The surface we are looking at belongs to a putative zinc ribbon domain-containing protein from Flavobacterium. It is built from helices and loops, with methionines, leucines and a tyrosine lying among acidic side chains, and the binder covering it is a nanobody.

Here is the target: MENKILCQSCGMPLDTEAVKGTEKNGLKNNEYCKYCYENGAFKDSNMNLDEMRNNVKNQMKKLELHENAIQKAVNILPMLKRWKS

And here is the starting nanobody: EVQLVESGGGVVQPGGSLRLSCAASGFTFYTPRDYWYRQAAGIERELIAAITGAGRTNYVDSVKGRFTISRDNSENTMYLQMNSLRAEDTGLYYCARLSVRINPVVGEVIGFLSWGQGTLVTVSS

In silico complex, binder last:
Amino acid sequence: MENKILCQSCGMPLDTEAVKGTEKNGLKNNEYCKYCYENGAFKDSNMNLDEMRNNVKNQMKKLELHENAIQKAVNILPMLKRWKS
Amino acid sequence: EVQLVESGGGVVQPGGSLRLSCAASGFTFYTPRDYWYRQAAGIERELIAAITGAGRTNYVDSVKGRFTISRDNSENTMYLQMNSLRAEDTGLYYCARLSVRINPVVGEVIGFLSWGQGTLVTVSS
Repeated sequence: MENKILCQSCGMPLDTEAVKGTEKNGLKNNEYCKYCYENGAFKDSNMNLDEMRNNVKNQMKKLELHENAIQKAVNILPMLKRWKS
Repeated sequence: EVQLVESGGGVVQPGGSLRLSCAASGFTFYTPRDYWYRQAAGIERELIAAITGAGRTNYVDSVKGRFTISRDNSENTMYLQMNSLRAEDTGLYYCARLSVRINPVVGEVIGFLSWGQGTLVTVSS
């Protein structure tokens, strides 16, 4: 995990500028993806951690990813900045 | 970036067997699908086998029962076991990997396909 930069909300890789979110001034944000964070705010400000876990799990199951990969993705979410404490 | 390198191609007699390997390296994404394609001279590259992360496989009719796609538990290597080879199986064999980013908030899956450079298989007497 330390060898890649992840969205601190949903865990998706931030490997290109195109997937990064933005601050109000239009500058790219290096901590959140554009699907979670735009114009300086979370797009889903009412979502809680359990809802995020379920959404990650459901999307990965739809794609037929290996169960071990699903478990890892769900288990990292509480460690992300958005969801800590 | 994901890089893929094929190996295991060569010359074999009709009825023979070959095992192709595809080694993946580079940045780690979720990889829900891996593929083998082949390209014979004068023909468009064709998909011949696919495998999901959960292990479900699909094949075109021309290779069904003769070829088996697999991948290891680490997802770093995938394989194509080729049995009962025929002259029409001659061609350049490519592995491909679908890598995805998943955003569960909006339900979007953003994928890209990575390709190897190919390994040549020649079936001749």

Everything I say about contacts and binding is estimated from computed structures, and none of it has been tested experimentally. Numbering runs sequentially along each chain, without an antibody scheme.

At the outset, CDR1 reaches the target's Pro13, Asp15 and Leu65, CDR2 meets its Glu64, and CDR3 spreads from its Tyr35 to its Leu63. Each trial mutates the best nanobody so far, which I call the incumbent.

## Trial 1: Positions 30 and 56

Predicted binding after Tyr30→Phe/Arg56→Gln is far worse than the incumbent's. The binder's Tyr30 lies against the target's Met60, Leu65 and Ala73, while Arg56 pairs with target Glu64. The mutations remove a hydroxyl and a charge, but the mutant cannot be placed reliably, and we cannot tell which loss matters.

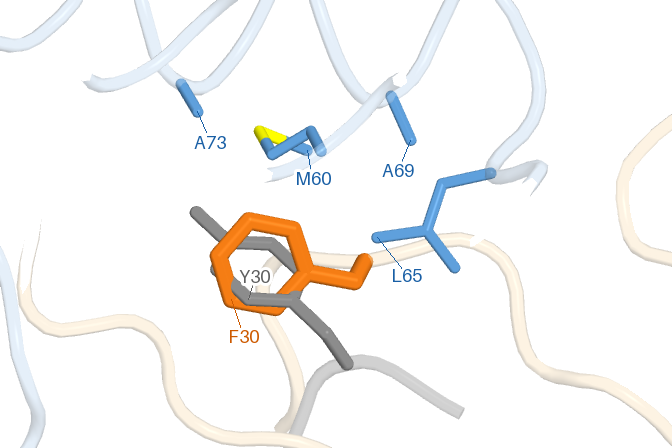
Tyr30→Phe, with the old side chain gray, the new one orange, and target Met60, Leu65, Ala69 and Ala73 blue. These views use one predicted model apiece and draw its polar contacts as dashes; the text goes by what most predictions agree on, which may be fewer bonds.

## Trial 2: Position 110

Relative to the incumbent, Ile110→Leu makes the modelled interaction stronger, so we keep it. Isoleucine rests on target Tyr35, whereas leucine only grazes the target's Thr16, Ala18 and Val19. Meanwhile, binder Val109 switches from target Leu63 to Tyr35, so the benefit may come from the loop settling differently.

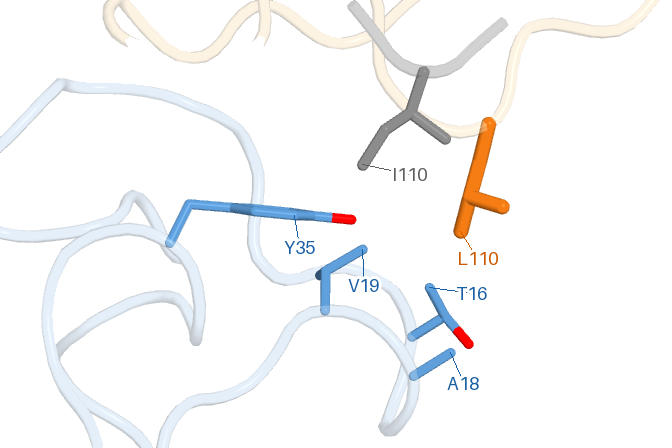
Ile110→Leu with target Thr16, Ala18, Val19 and Tyr35.

## Trial 3: Positions 29 and 54

The Phe29→Asn/Ala54→Lys mutant should bind far less avidly than the incumbent. Binder Phe29 touches target Asp15, and Ala54 sits against target Glu64, their backbones hydrogen-bonded. Losing the ring or crowding that backbone contact could hurt, but no dependable model of the mutant complex settles it.

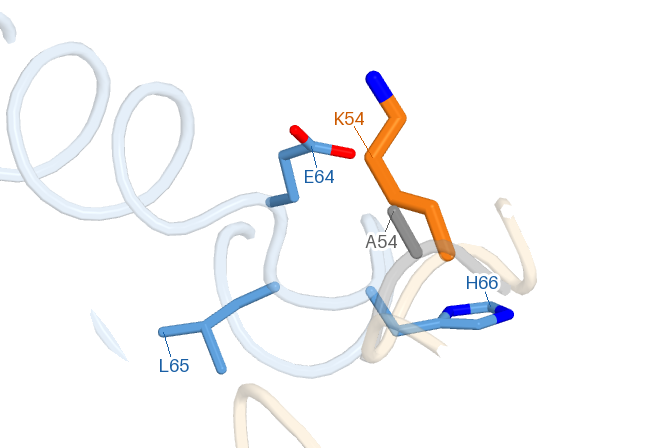
Ala54→Lys with target Glu64, Leu65 and His66.

## Trial 4: Positions 29 and 105

For Phe29→Tyr/Val105→His, the prediction is an affinity gain, and both carry forward. Tyrosine keeps the contact with target Asp15 and adds a hydrogen bond to it. Where valine merely brushes the target's Asp44 and Gln59, histidine hydrogen-bonds to Asp44 and leans on Met47. Each offers a donor to a carboxylate, which plausibly helps.

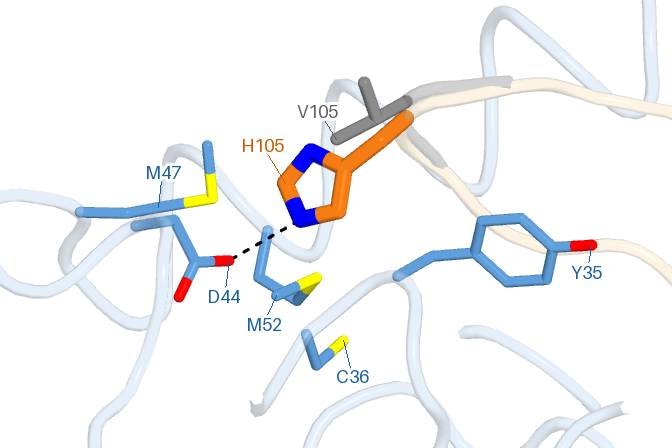
Val105→His with target Tyr35, Cys36, Asp44, Met47 and Met52.

## Trial 5: Position 110

After Leu110→Gln, computed binding is worse than the incumbent's. Both side chains only skim the target around Thr16 and Val19, which explains little. Elsewhere, binder Pro104 loses a backbone hydrogen bond to target Gln59, so the effect may be indirect.

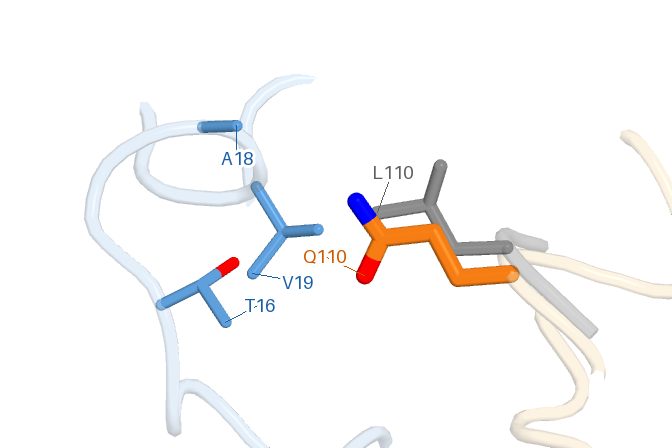
Leu110→Gln with target Thr16, Ala18 and Val19.

## Trial 6: Positions 32, 101 and 110

Pro32→Arg/Arg101→Lys/Leu110→Glu strengthens the predicted interaction and becomes the incumbent. Arginine keeps proline's contact with target Leu63 but gives up Leu65. Lysine preserves the salt bridge to target Asp15 and the packing against Met12 and Pro13. Glutamate finds no lasting partner. Binder Asn103 gains target Met12, but other contacts disappear, leaving no clear explanation and no single mutation to credit.

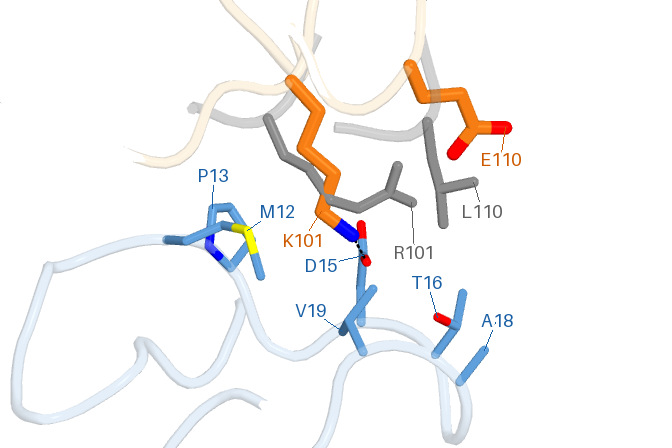
Arg101→Lys/Leu110→Glu with target Met12, Pro13, Asp15, Thr16, Ala18 and Val19.

## Trial 7: Position 104

We expect the Pro104→Asn mutant to bind much less tightly than the incumbent. Proline nestles among the target's Cys10, Met52, Asn55 and Val56. Asparagine loses Cys10, and binder His105 leaves target Met47. A flexible, polar residue probably suits this largely nonpolar pocket less well than a rigid ring.

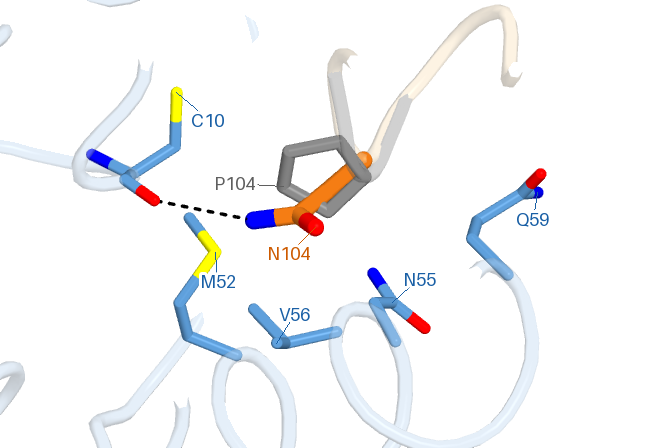
Pro104→Asn with target Cys10, Met52, Asn55, Val56 and Gln59.

## Trial 8: Position 105

His105→Arg comes with a predicted affinity loss. Histidine hydrogen-bonds to target Asp44 and touches Tyr35 and Met47. Arginine forms a salt bridge with Asp44, touches Cys36 and bonds to the Tyr35 backbone, but loses the packing against Tyr35 and Met47. The ring's fit seems to be worth more than the charge pair.

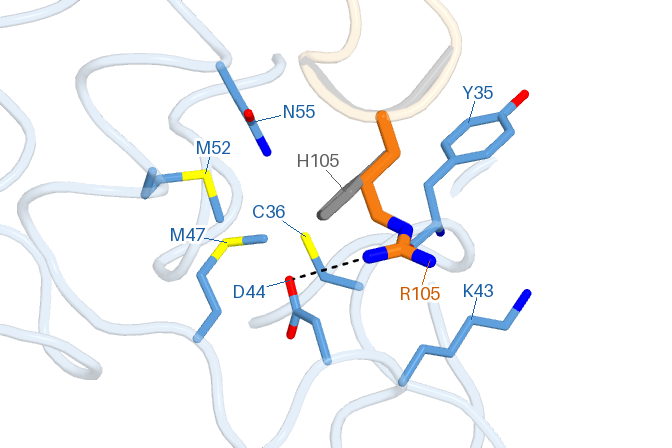
His105→Arg with target Tyr35, Cys36, Asp44 and Met47.

## Trial 9: Positions 103 and 105

With Asn103→Gly/His105→Val, modelled binding falls far below the incumbent's. Asparagine's contacts with target Met12 and Tyr35 vanish, as do histidine's with Tyr35, Asp44 and Met47. Both new residues instead bond through their backbones to target Gln59, and binder Pro104 loses part of its pocket, suggesting a displaced loop.

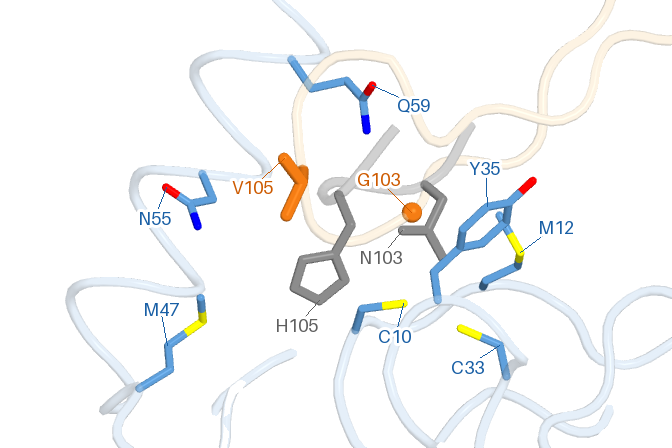
Asn103→Gly/His105→Val with target Met12, Tyr35, Met47 and Gln59.

## Trial 10: Position 104

Compared with the incumbent, Pro104→Tyr makes the computed interaction much weaker. Tyrosine keeps proline's partners, adds the target's Cys36 and Met47, and hydrogen-bonds to its Asp44. But binder His105 loses both Asp44 and Met47, so the larger ring apparently gains contacts at its neighbor's expense.

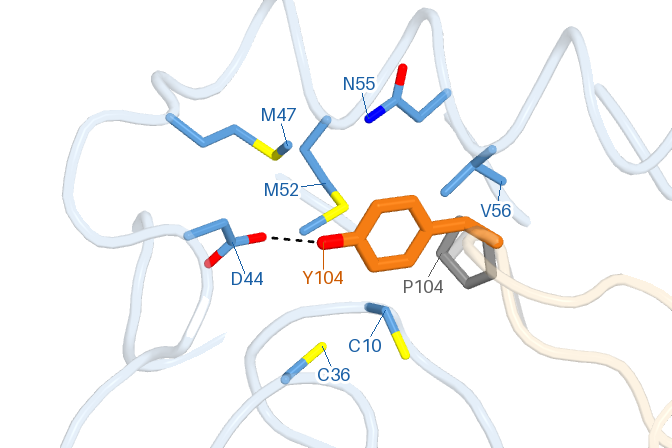
Pro104→Tyr with target Cys10, Cys36, Asp44, Met47, Met52, Asn55 and Val56.

## Trial 11: Positions 54 and 103

The Ala54→Trp/Asn103→Leu mutant should hold the target far more weakly than the incumbent does. Tryptophan brings bulk to where alanine meets target Glu64, and leucine removes an amide beside target Met12 and Tyr35. Either could disturb the fit, but the mutant's placement is too uncertain to show new contacts.

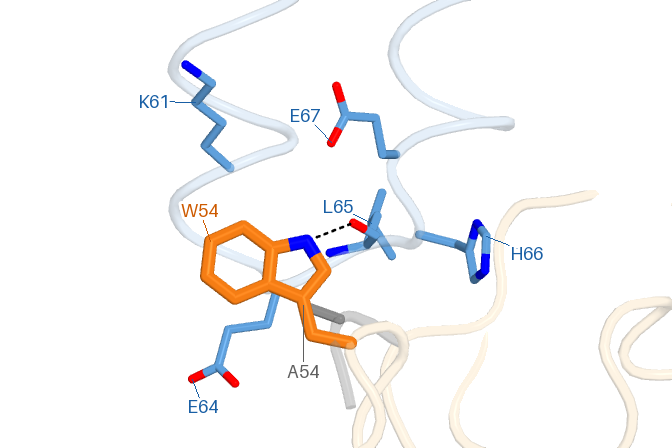
Ala54→Trp with target Lys61, Glu64, Leu65, His66 and Glu67.

## Trial 12: Positions 31, 56 and 102

For Thr31→Asp/Arg56→Tyr/Ile102→Tyr, the forecast is a large affinity loss. Position 31 hardly reaches the target either way. Binder Tyr102 keeps isoleucine's contacts with target Met60 and Leu63 and adds Val56 and Gln59. However, target Glu64 loses its salt bridge to binder Arg56 and its backbone bond to Ala54. That disruption is a plausible cause, though the mutations are not separated.

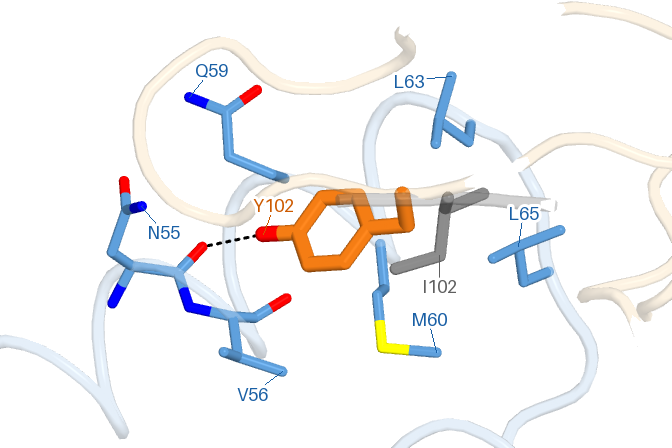
Ile102→Tyr with target Val56, Gln59, Met60 and Leu63.

## Trial 13: Positions 28, 107 and 109

Binding after Thr28→His/Gly107→Val/Val109→Asn is predicted to be far worse than the incumbent's. Positions 28 and 107 make only glancing contacts before and after. Position 109 trades target Tyr35 for Leu63, which the binder's Ile102 and Glu108 both release. Replacing a flexible glycine or a nonpolar valine may rearrange CDR3.

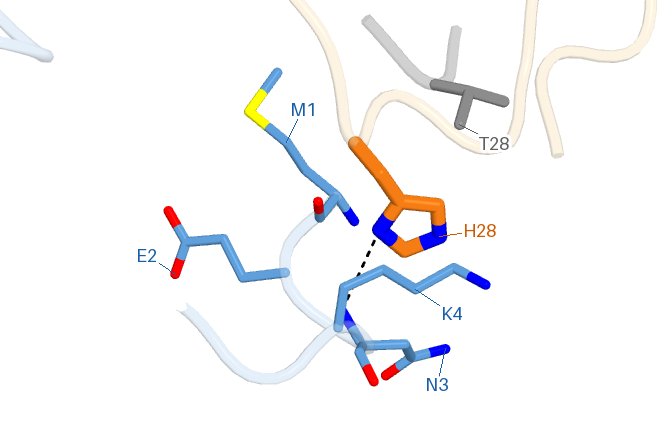
Thr28→His with target Met1, Glu2, Asn3 and Lys4.

## Trial 14: Positions 54 and 101

Ala54→Leu/Lys101→Ile weakens the modelled interaction relative to the incumbent. Leucine preserves alanine's contacts with target Glu64. Isoleucine keeps target Met12 but loses Pro13 and the salt bridge to Asp15. The missing charge is the likelier cause, although it is not tested alone.

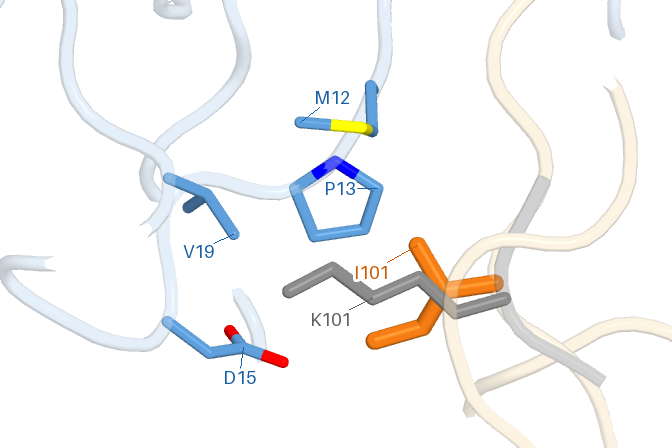
Lys101→Ile with target Met12, Pro13, Asp15 and Val19.

## Trial 15: Positions 32 and 108

The Arg32→Leu/Glu108→Ala mutant should bind less avidly than the incumbent. Leucine touches target Leu63 as arginine does, but alanine keeps little of glutamate's contact there, and binder Ile102 also lets go. Thinner coverage of Leu63 may outweigh the contacts gained elsewhere.

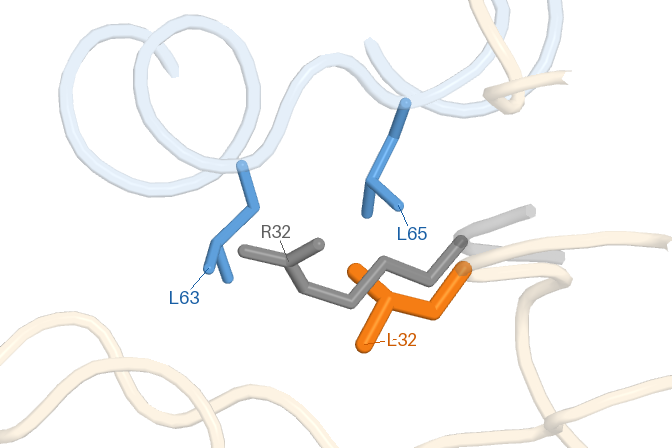
Arg32→Leu with target Leu63 and Leu65.

## Trial 16: Position 105

For His105→Val, the computed verdict is a large affinity loss. Valine touches target Met52 but gives up Tyr35, Met47 and the hydrogen bond to Asp44. This reversal isolates the histidine and supports the idea that its polar ring matters here.

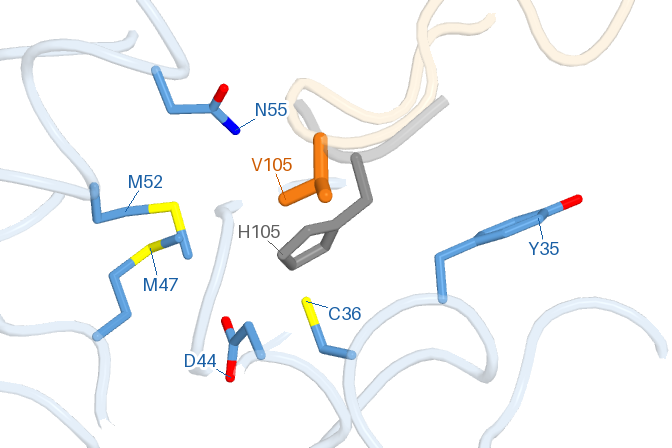
His105→Val with target Tyr35, Asp44, Met47 and Met52.

## The design and its lessons

The best design overall comes from trial 6 and is predicted to bind far better than the start. Its net mutations are Phe29→Tyr/Pro32→Arg/Arg101→Lys/Val105→His/Ile110→Glu.

Here is its sequence: EVQLVESGGGVVQPGGSLRLSCAASGFTYYTRRDYWYRQAAGIERELIAAITGAGRTNYVDSVKGRFTISRDNSENTMYLQMNSLRAEDTGLYYCARLSVKINPHVGEVEGFLSWGQGTLVTVSS

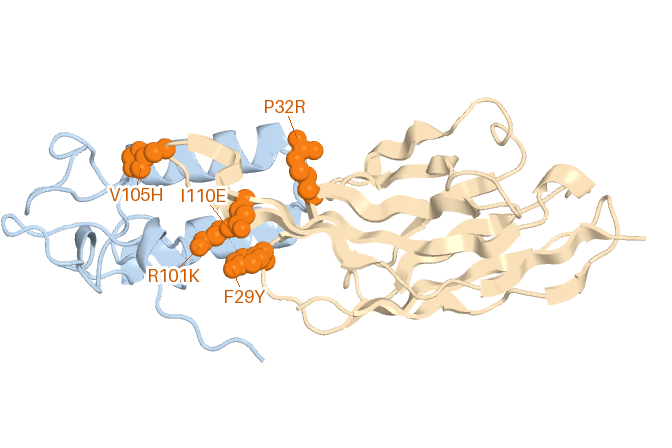
The whole final complex, with the target pale blue, the binder pale orange, and side chains that differ from the start as orange spheres.

So what does this target want? Most clearly, the predictions favor a compact, rigid proline at binder position 104, in the pocket around target Met52 and Val56, and a histidine at 105 that combines ring packing with a hydrogen bond to target Asp44.

With less certainty, since these mutations come in groups, they favor a hydrogen-bond donor at 29 and a positive charge at 101 facing target Asp15, plus a small residue at 54 and arginine at 56 facing target Glu64. The binder's Tyr30 and Ile102 supply nonpolar cover for the target's Met60, Leu63 and Leu65, while its Asn103, Val106 and Val109 meet target Tyr35. Position 110 affects the predictions but offers no simple rule.

The predictions discourage making position 104 polar or bulky, trading the histidine for arginine or valine, and combinations that remove either salt bridge or uncover target Leu63. In these models, extra contacts for one residue can be a poor bargain when a neighbor loses its own.